Engineer: The site on this target, a CBS domain-containing protein from Paenibacillus, mixes nonpolar helix surfaces with polar and charged loops. How does a minibinder cover the greasy parts while satisfying the polar groups beside them?

The target sequence is: MQIIEVMTRQVQTCQTSDPVEKAAKIMEQGNVGAVPIVDQAGRLTGIMTDRDIVLRGVAKNKDLRMTTCEELMTGEVKCCEPHTEIHEAANMLAQHQIRRLPVVDNQGRLVGICAIGDLAVRDIYINESGEALNQISKGSGTIQ

The starting binder, our first parent, is: GKEYKLYLISAWEDKDGDEQYLFAIAKDIDDLEEAYFFMVTRDKDGTLYIIFFDDPDFPKKEITEKELKELIDEFIKELNQ

Backbone model:
């Protein structure tokens, strides 16, 4: 199963020239900790995190209404492509300890976002803690 | 009334041969917006590691099966009090 089959296509973003305050409002309204930053062509250029705003903005006494997203954003963005398999995306999310993975096309344009909850399309449901954790002990019997 | 419960969302073997187990702690498997996620990896040596998605200051940590059960059971009890 590929990310394009489960990803969210309507993504709220900021442009590099937008004030950081806009990103903070998107975070609050969407209950998300990160906002993709795009250029005028829609290419993913960075990501603004709530940690970026606190540590690089507020702690440095920046005026968030006047400071641009480009100034505070993280420029190295972990992302994937629409054809990425969902398990590979889950590995990427875990390795980087992030809940959301931007999806970009072959031109670097943001085409969607995959949240960790979007990966809940698999066949195994265990609704009790003892039984769910016992699947680890079973090893290959659980693996599909 | 719904309580938080533990769900195994997916289990697979990755390209490096490591086993991956994705878990959610949620009130409802059909509504994961407020769920807590963690992943457990079993490497080729049989060593377990846990990663929480919601705590970037919690490093990937080696854990035993017993420690994992105790940690998760305690976490769920705290959520449900």
């Amino acid at each position: 199963m590929q990310i394009i089959e489960v990803m969210t296509r309507q993504v709220q973003t900021c442009q590099t020239s937008d004030p950081v305050e806009k990103a903070a409002k998107i975070m609050e309204q969407g209950n998300v900790g990160a906002v993709p930053i795009v250029d005028q062509a829609g290419r993913l250029t960075g990501i603004m995190t709530d940690r970026d705003i606190v540590l690089r903005g507020v702690a440095k006494n920046k005026d968030l209404r006047m400071t641009t997203c480009e100034e505070l954003m993280t420029g190295e963005v972990k992302c994937c492509e629409p054809h990425t398999e969902i398990h590979e995306a889950a590995n990427m999310l875990a390795q980087h300890q992030i809940r959301r993975l931007p999806v970009v096309d072959n031109q670097g344009r943001l085409v969607g976002i995959c949240a960790i909850g979007d990966l809940a399309v698999r066949d195994i449901y265990i609704n009790e803690s003892g039984e769910a954790l016992n699947q680890i002990s079973k090893g290959s019997g659980t693996i599909q | 009334g719904k309580e938080y419960k533990l769900y195994l969302i997916s289990a697979w073997e990755d390209k490096d041969g490591d086993e991956q187990y994705l878990f959610a702690i949620a009130k409802d498997i059909d509504d994961l917006e407020e769920a807590y996620f963690f992943m457990v990896t079993r490497d080729k040596d049989g060593t377990l590691y846990i990663i929480f998605f919601d705590d970037p200051d919690f490093p990937k940590k080696e854990i035993t099966e017993k420690e994992l059960k105790e940690l998760i059971d305690e976490f769920i009890k705290e959520l449900n009090q």

Analyst: We can follow that one mutation at a time, each made on the parent, the best design so far. Every structure and effect here is a prediction, with no binding measurements behind it.

Engineer: The first step changes binder Met39 to Pro. The methionine, in the third strand, lies against target Ala90 and Ala94. What happens?

Analyst: Predicted binding is far weaker, and the parent stays. The binder no longer settles into a reliable position. Proline lacks both methionine's reach and a backbone NH, so it probably disrupts the strand as well as uncovering the alanines.

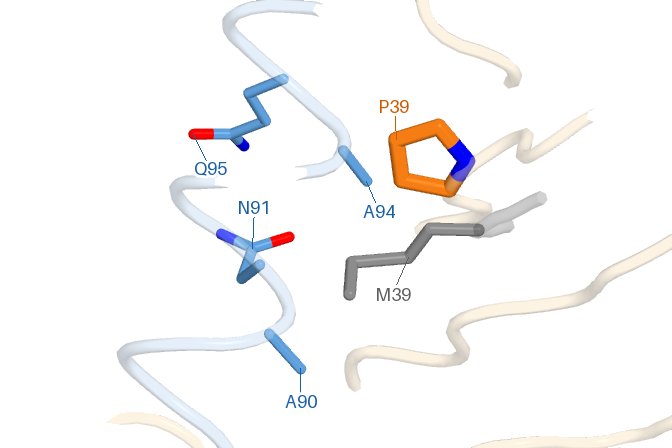
Met39 to Pro near target Ala90 and Ala94, with the old side chain gray, the new one orange and target residues blue. Here and below, any dashes link polar atoms that lie close in one sampled model; the text follows the consensus of the predictions, so the two can differ.

Engineer: What about Ile29 to Glu, in a binder loop that grazes target Tyr125?

Analyst: The modelled interaction is about the same, so the mutation is dropped. Glutamate only brushes target Tyr125 and Asn127, suggesting a peripheral position with room for a charge.

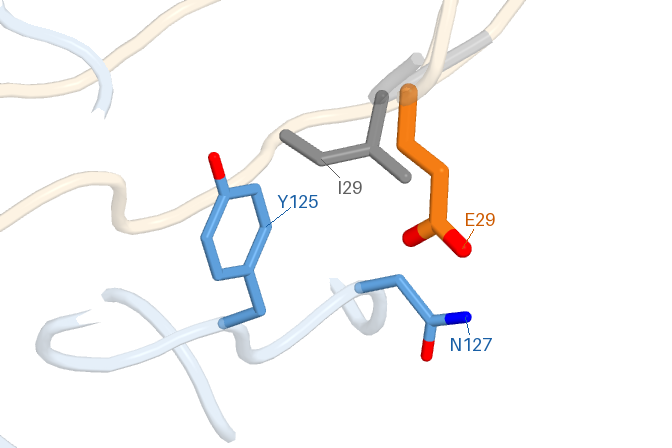
Ile29 to Glu beside target Tyr125 and Asn127.

Engineer: In the binder's helix, Leu68 rests on target Leu133. How does Leu68 to Tyr fare?

Analyst: Predicted binding hardly moves, and leucine stays. Tyrosine keeps that contact, hydrogen-bonds to the backbone of target Leu133 and reaches Ile136. Binder Glu19 and Tyr21 lose contacts near the target's tail, which may offset the additions.

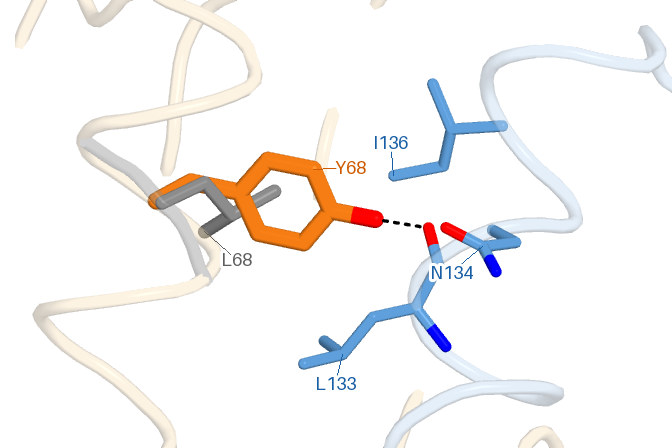
Leu68 to Tyr with target Leu133, Asn134 and Ile136.

Engineer: Glu13, in the binder's first strand, just skims target Ile143. And Glu13 to Tyr?

Analyst: It is predicted to bind about as tightly and is left behind. The ring lies against target Ser140 and Ile143, but covering this possibly mobile tail seems to be worth little.

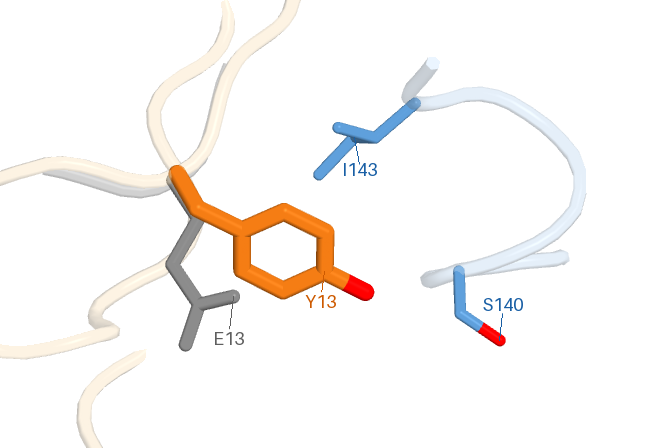
Glu13 to Tyr near target Ser140 and Ile143.

Engineer: Binder loop residue Ala35 makes glancing contact with target Arg99. What does Ala35 to Glu do?

Analyst: It leaves predicted binding essentially unchanged, so we keep alanine. The glutamate finds no lasting partner on the target. An opposite charge nearby does not guarantee a salt bridge.

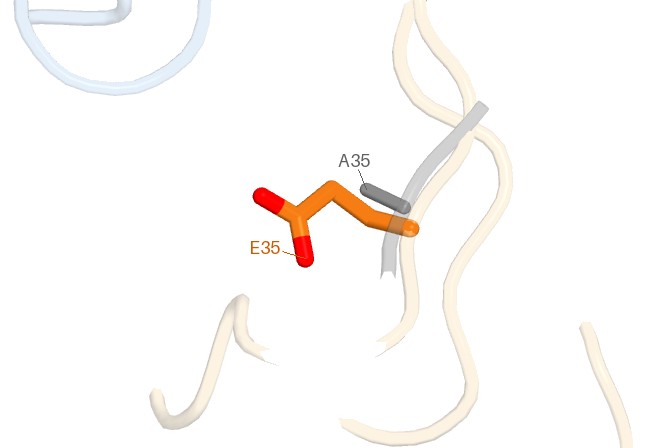
Ala35 to Glu, with no target residue close enough to be drawn.

Engineer: Lys69, on the binder's helix, leans against target Leu133. Suppose we change Lys69 to Leu?

Analyst: The modelled interaction holds level, and the parent stands. Leucine meets the same target residue, probably doing what the hydrocarbon stem of lysine already does.

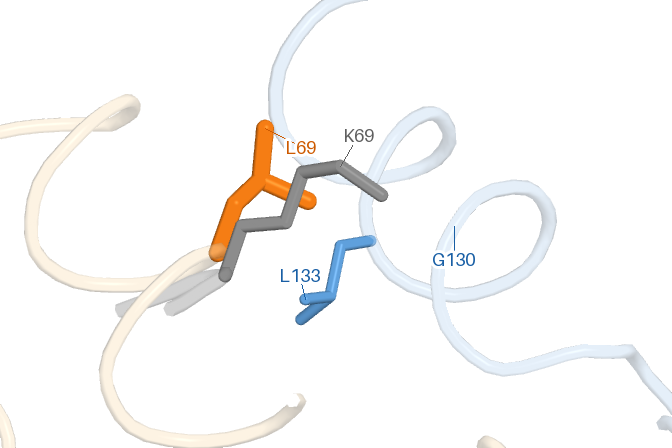
Lys69 to Leu beside target Gly130 and Leu133.

Engineer: Next is Leu6 to Tyr in the binder's first strand, where leucine touches target Ser129, Ala132 and Leu133.

Analyst: Predicted binding is much as before, and leucine remains. Tyrosine retains target Ala132 and Leu133 but not Ser129. Either side chain apparently covers the nonpolar part of this helix adequately.

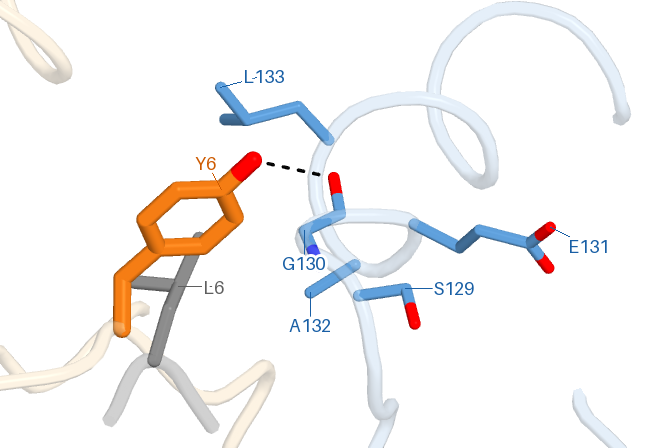
Leu6 to Tyr with target Ser129, Ala132 and Leu133.

Engineer: Along that strand, binder Leu8 contacts target Ile124 and Gln135. What comes of Leu8 to Phe?

Analyst: There is no real change in predicted binding, so it is set aside. The ring keeps target Gln135 and trades Ile124 for Ala132 and Thr142, which looks like an even exchange.

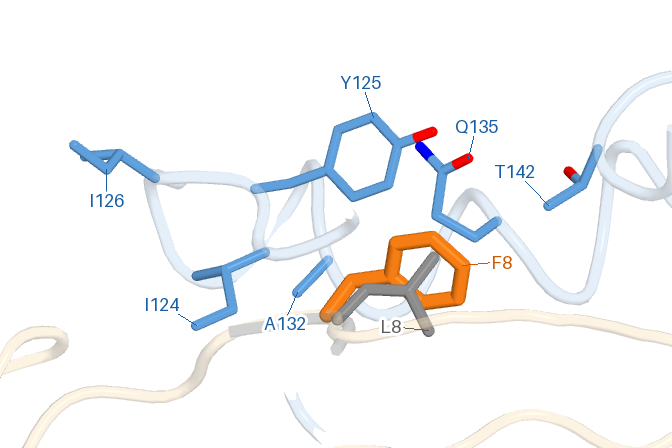
Leu8 to Phe among target Ile124, Ala132, Gln135 and Thr142.

Engineer: Back at binder Lys69, against target Leu133, what about Lys69 to Phe?

Analyst: This too is predicted to bind like the parent, which keeps its lysine. Phenylalanine also sits on target Leu133. With lysine, leucine and phenylalanine all comparable, some hydrocarbon there seems sufficient.

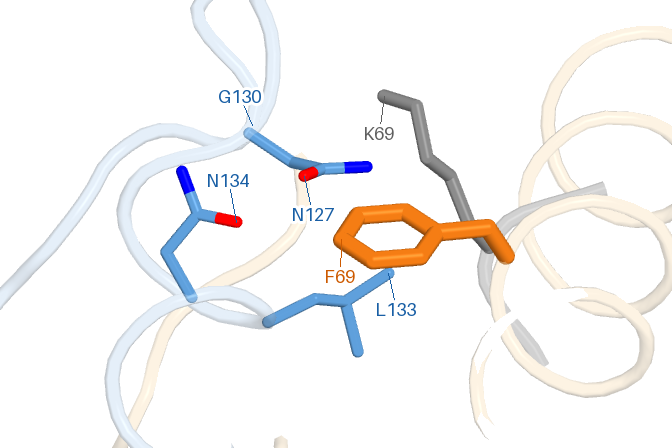
Lys69 to Phe near target Gly130, Leu133 and Asn134.

Engineer: Tyr21, in the binder's second strand, covers target Ile136 and Thr142. How does Tyr21 to Ser compare?

Analyst: The modelled interaction is about as strong, and the mutation is not adopted. Serine only grazes target Ile136 and Ile143, so the ring appears dispensable. Binder Glu19 picks up target Ser140, perhaps compensating a little.

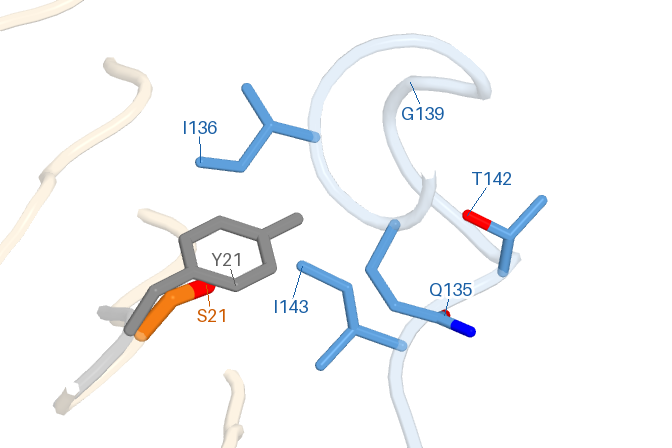
Tyr21 to Ser near target Ile136, Thr142 and Ile143.

Engineer: Its binder neighbour Leu22 sits against target Ile116. What follows from Leu22 to Asp?

Analyst: The design is predicted to bind far more weakly, so leucine stays. No dependable bound arrangement emerges. The likely cost is burying a carboxylate against a nonpolar surface, and aspartate is also a poor strand former.

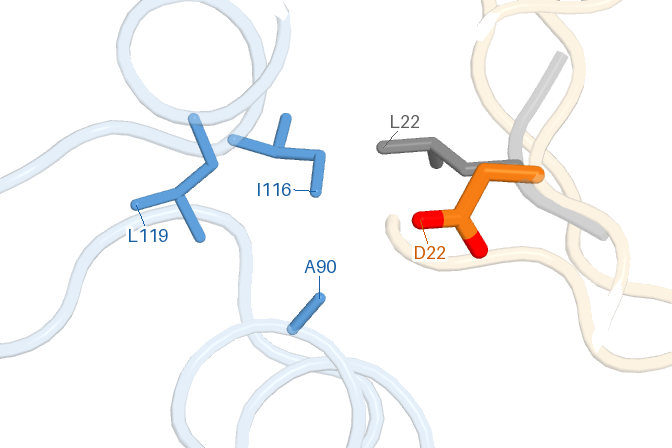
Leu22 to Asp with target Ala90, Ile116 and Leu119.

Engineer: In the binder's fourth strand, Ile51 meets target Ala94 and Gln97. And Ile51 to Thr?

Analyst: Predicted binding stays about level, and the parent is retained. Threonine reaches both target residues. It is branched like isoleucine, and this partly polar spot seems to accept its hydroxyl.

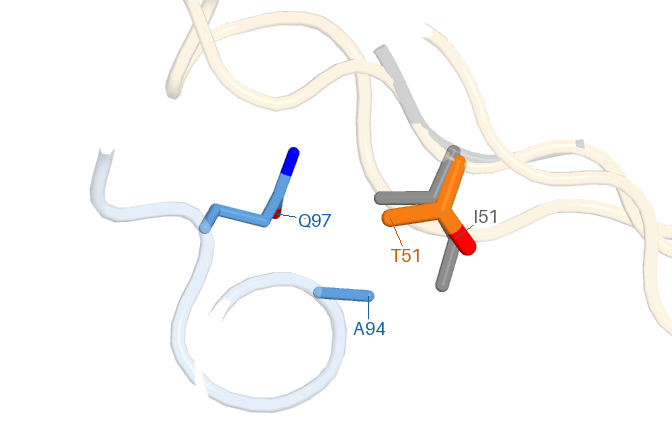
Ile51 to Thr beside target Ala94 and Gln97.

Engineer: In the following binder loop, Phe53 lies on target Leu93, Ala94 and Ile116. What does Phe53 to Ile give?

Analyst: The modelled interaction gets stronger, and this design becomes the parent. Isoleucine keeps target Ala94 and Ile116 while giving up Leu93. A compact aliphatic group may fit more comfortably than the ring, though the contacts alone do not explain the gain.

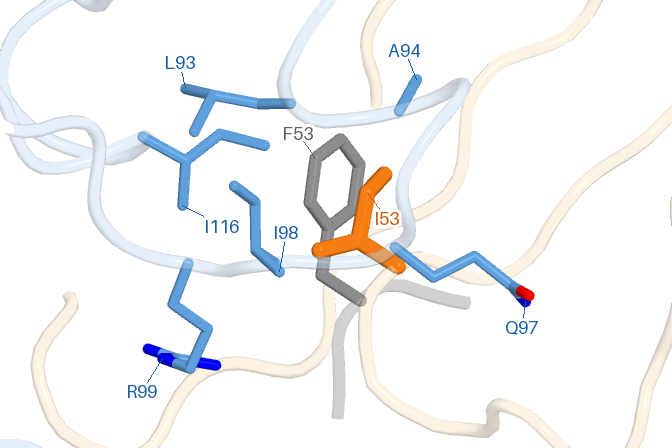
Phe53 to Ile among target Leu93, Ala94 and Ile116.

Engineer: In that parent, Tyr7 of the binder's first strand touches target Ile126. What about Tyr7 to Phe?

Analyst: It makes little difference to predicted binding, so tyrosine stays. Phenylalanine only skims target Ile126, and binder Asp73 loses its hydrogen bond to target Ser129. Neither the hydroxyl nor that bond looks essential.

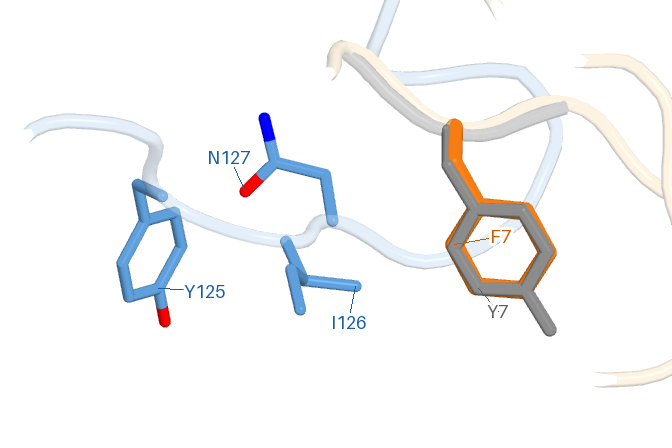
Tyr7 to Phe near target Tyr125, Ile126 and Asn127.

Engineer: Binder Ile51 still contacts target Ala94 and Gln97. How does Ile51 to Val do?

Analyst: It is predicted to bind about equally well and is not carried forward. Valine keeps target Gln97 but loses Ala94. Together with threonine, it suggests that isoleucine's full length is unnecessary here.

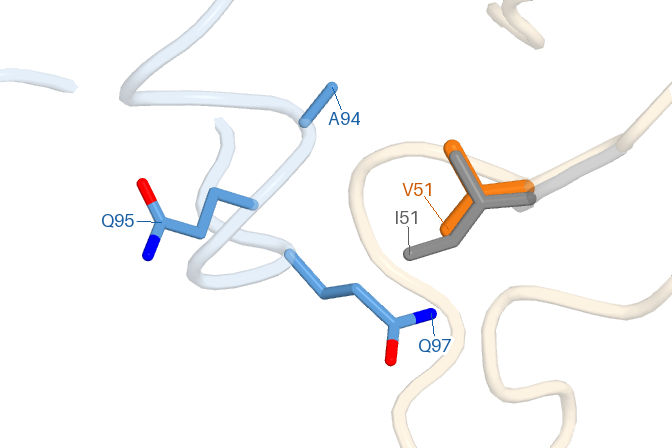
Ile51 to Val with target Ala94, Gln95 and Gln97.

Engineer: Ser10, in the binder's first strand, hydrogen-bonds to target His87. What happens with Ser10 to Leu?

Analyst: That mutation is predicted to strengthen binding, and it joins Ile53 in the new parent. Leucine gives up the hydrogen bond and nestles against target Ile86 and Leu119. Burying that nonpolar patch probably repays more than an exposed hydrogen bond, for which water competes. Elsewhere, binder Leu32 gains target Gly117 and binder Lys69 bonds to target Asn134, while the bond from binder Asp73 to target Ser129 goes.

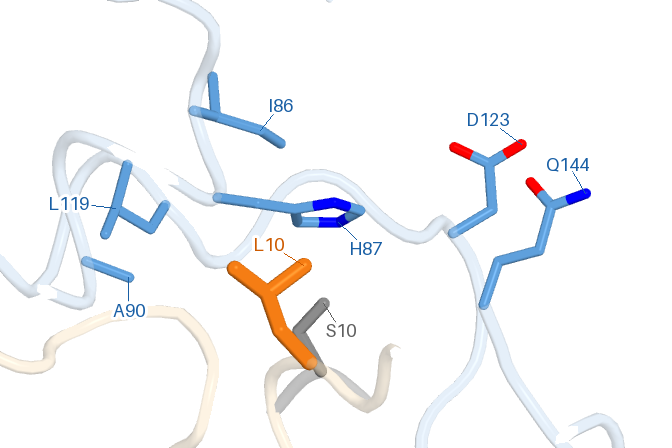
Ser10 to Leu among target Ile86, His87 and Leu119.

Engineer: Binder loop residue Glu34 has no persistent contact with the target. And Glu34 to Asn?

Analyst: Predicted binding is effectively unchanged, so glutamate remains. Asparagine finds no steady partner either, as might be expected if the position mostly faces solvent.

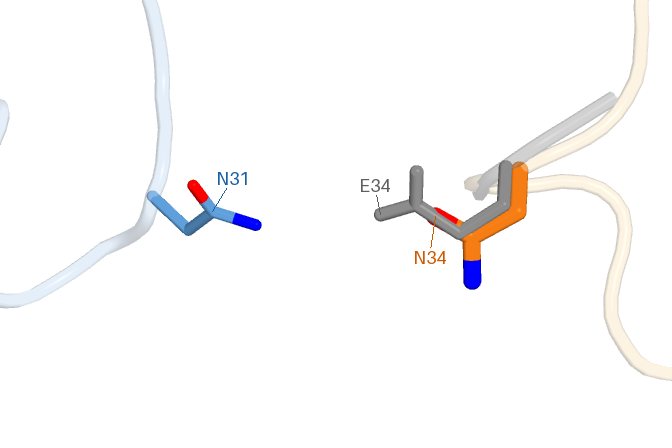
Glu34 to Asn near target Asn31.

Engineer: Binder Tyr21 now rests against target Gln135 and Ile136. What of Tyr21 to Phe?

Analyst: The modelled interaction is no stronger or weaker to speak of, and the parent stands. Phenylalanine keeps those contacts and adds target Gly139 and Ser140. As with serine earlier, the side chain here seems to matter little.

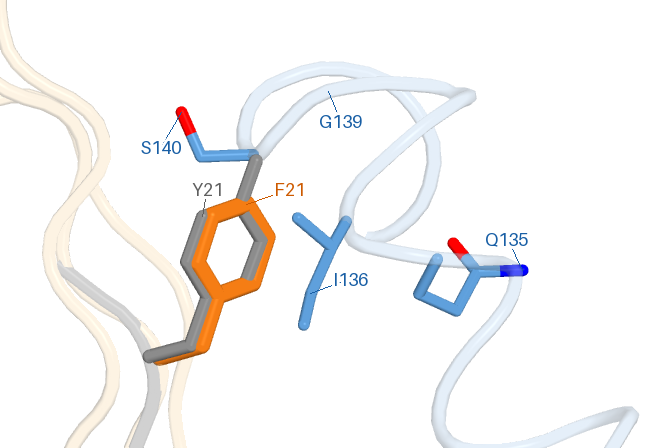
Tyr21 to Phe with target Gln135, Ile136, Gly139 and Ser140.

Engineer: Binder Leu10 lies against target Ile86 and Leu119. How does Leu10 to Val compare?

Analyst: Predicted binding is weaker, so leucine is kept. Valine loses both contacts and merely brushes target His87. Being nonpolar is apparently not enough: like serine, valine seems too short to reach the patch.

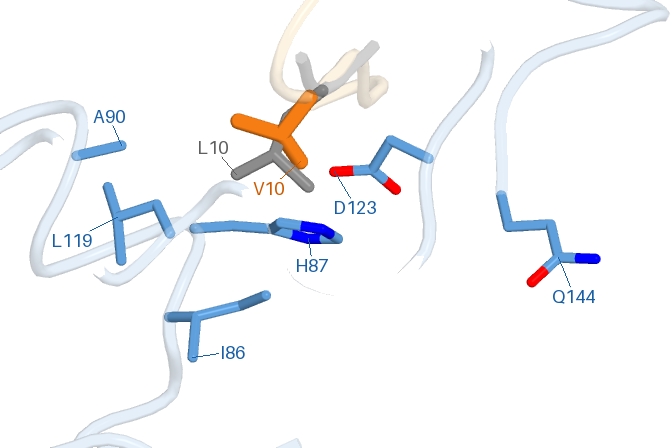
Leu10 to Val near target Ile86, His87 and Leu119.

Engineer: Which design comes out best overall?

Analyst: The one carrying Phe53 to Ile and Ser10 to Leu. It is predicted to bind far more tightly than the starting design, with a confidently modelled interface.

Its sequence is: GKEYKLYLILAWEDKDGDEQYLFAIAKDIDDLEEAYFFMVTRDKDGTLYIIFIDDPDFPKKEITEKELKELIDEFIKELNQ

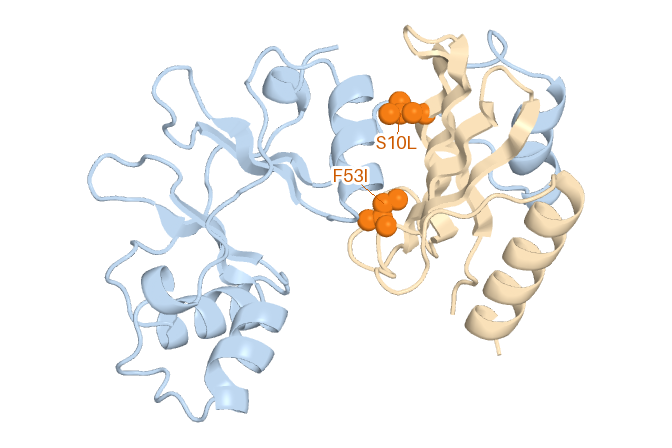
The final complex, with the target pale blue, the binder pale orange and the side chains that differ from the start as orange spheres.

Engineer: So what does this target want from a binder?

Analyst: The predictions favor well-fitted nonpolar side chains over target Ile86, Ala90, Ala94, Ile116 and Leu119. On the binder, that means leucine's reach at position 10, isoleucine in preference to phenylalanine at 53, and keeping Leu22 and Met39, though each of those two is compared with only one drastic substitute.

Around that core, binder Leu6, Phe23, Val40 and Leu68 cover the target helix bearing Ala132, Leu133 and Ile136. Binder Asp54 forms a salt bridge with target Arg99, and the binder backbone at Phe52, Asp55 and Phe58 hydrogen-bonds to target Gln97. These polar contacts appear in both the starting and final models, but no step tests them directly.

The predictions argue against proline at binder position 39, a negative charge at 22 and short side chains at 10. They are largely indifferent to the substitutions at 21, 51 and 69, and offer no reward for extra ring contacts along the target's tail.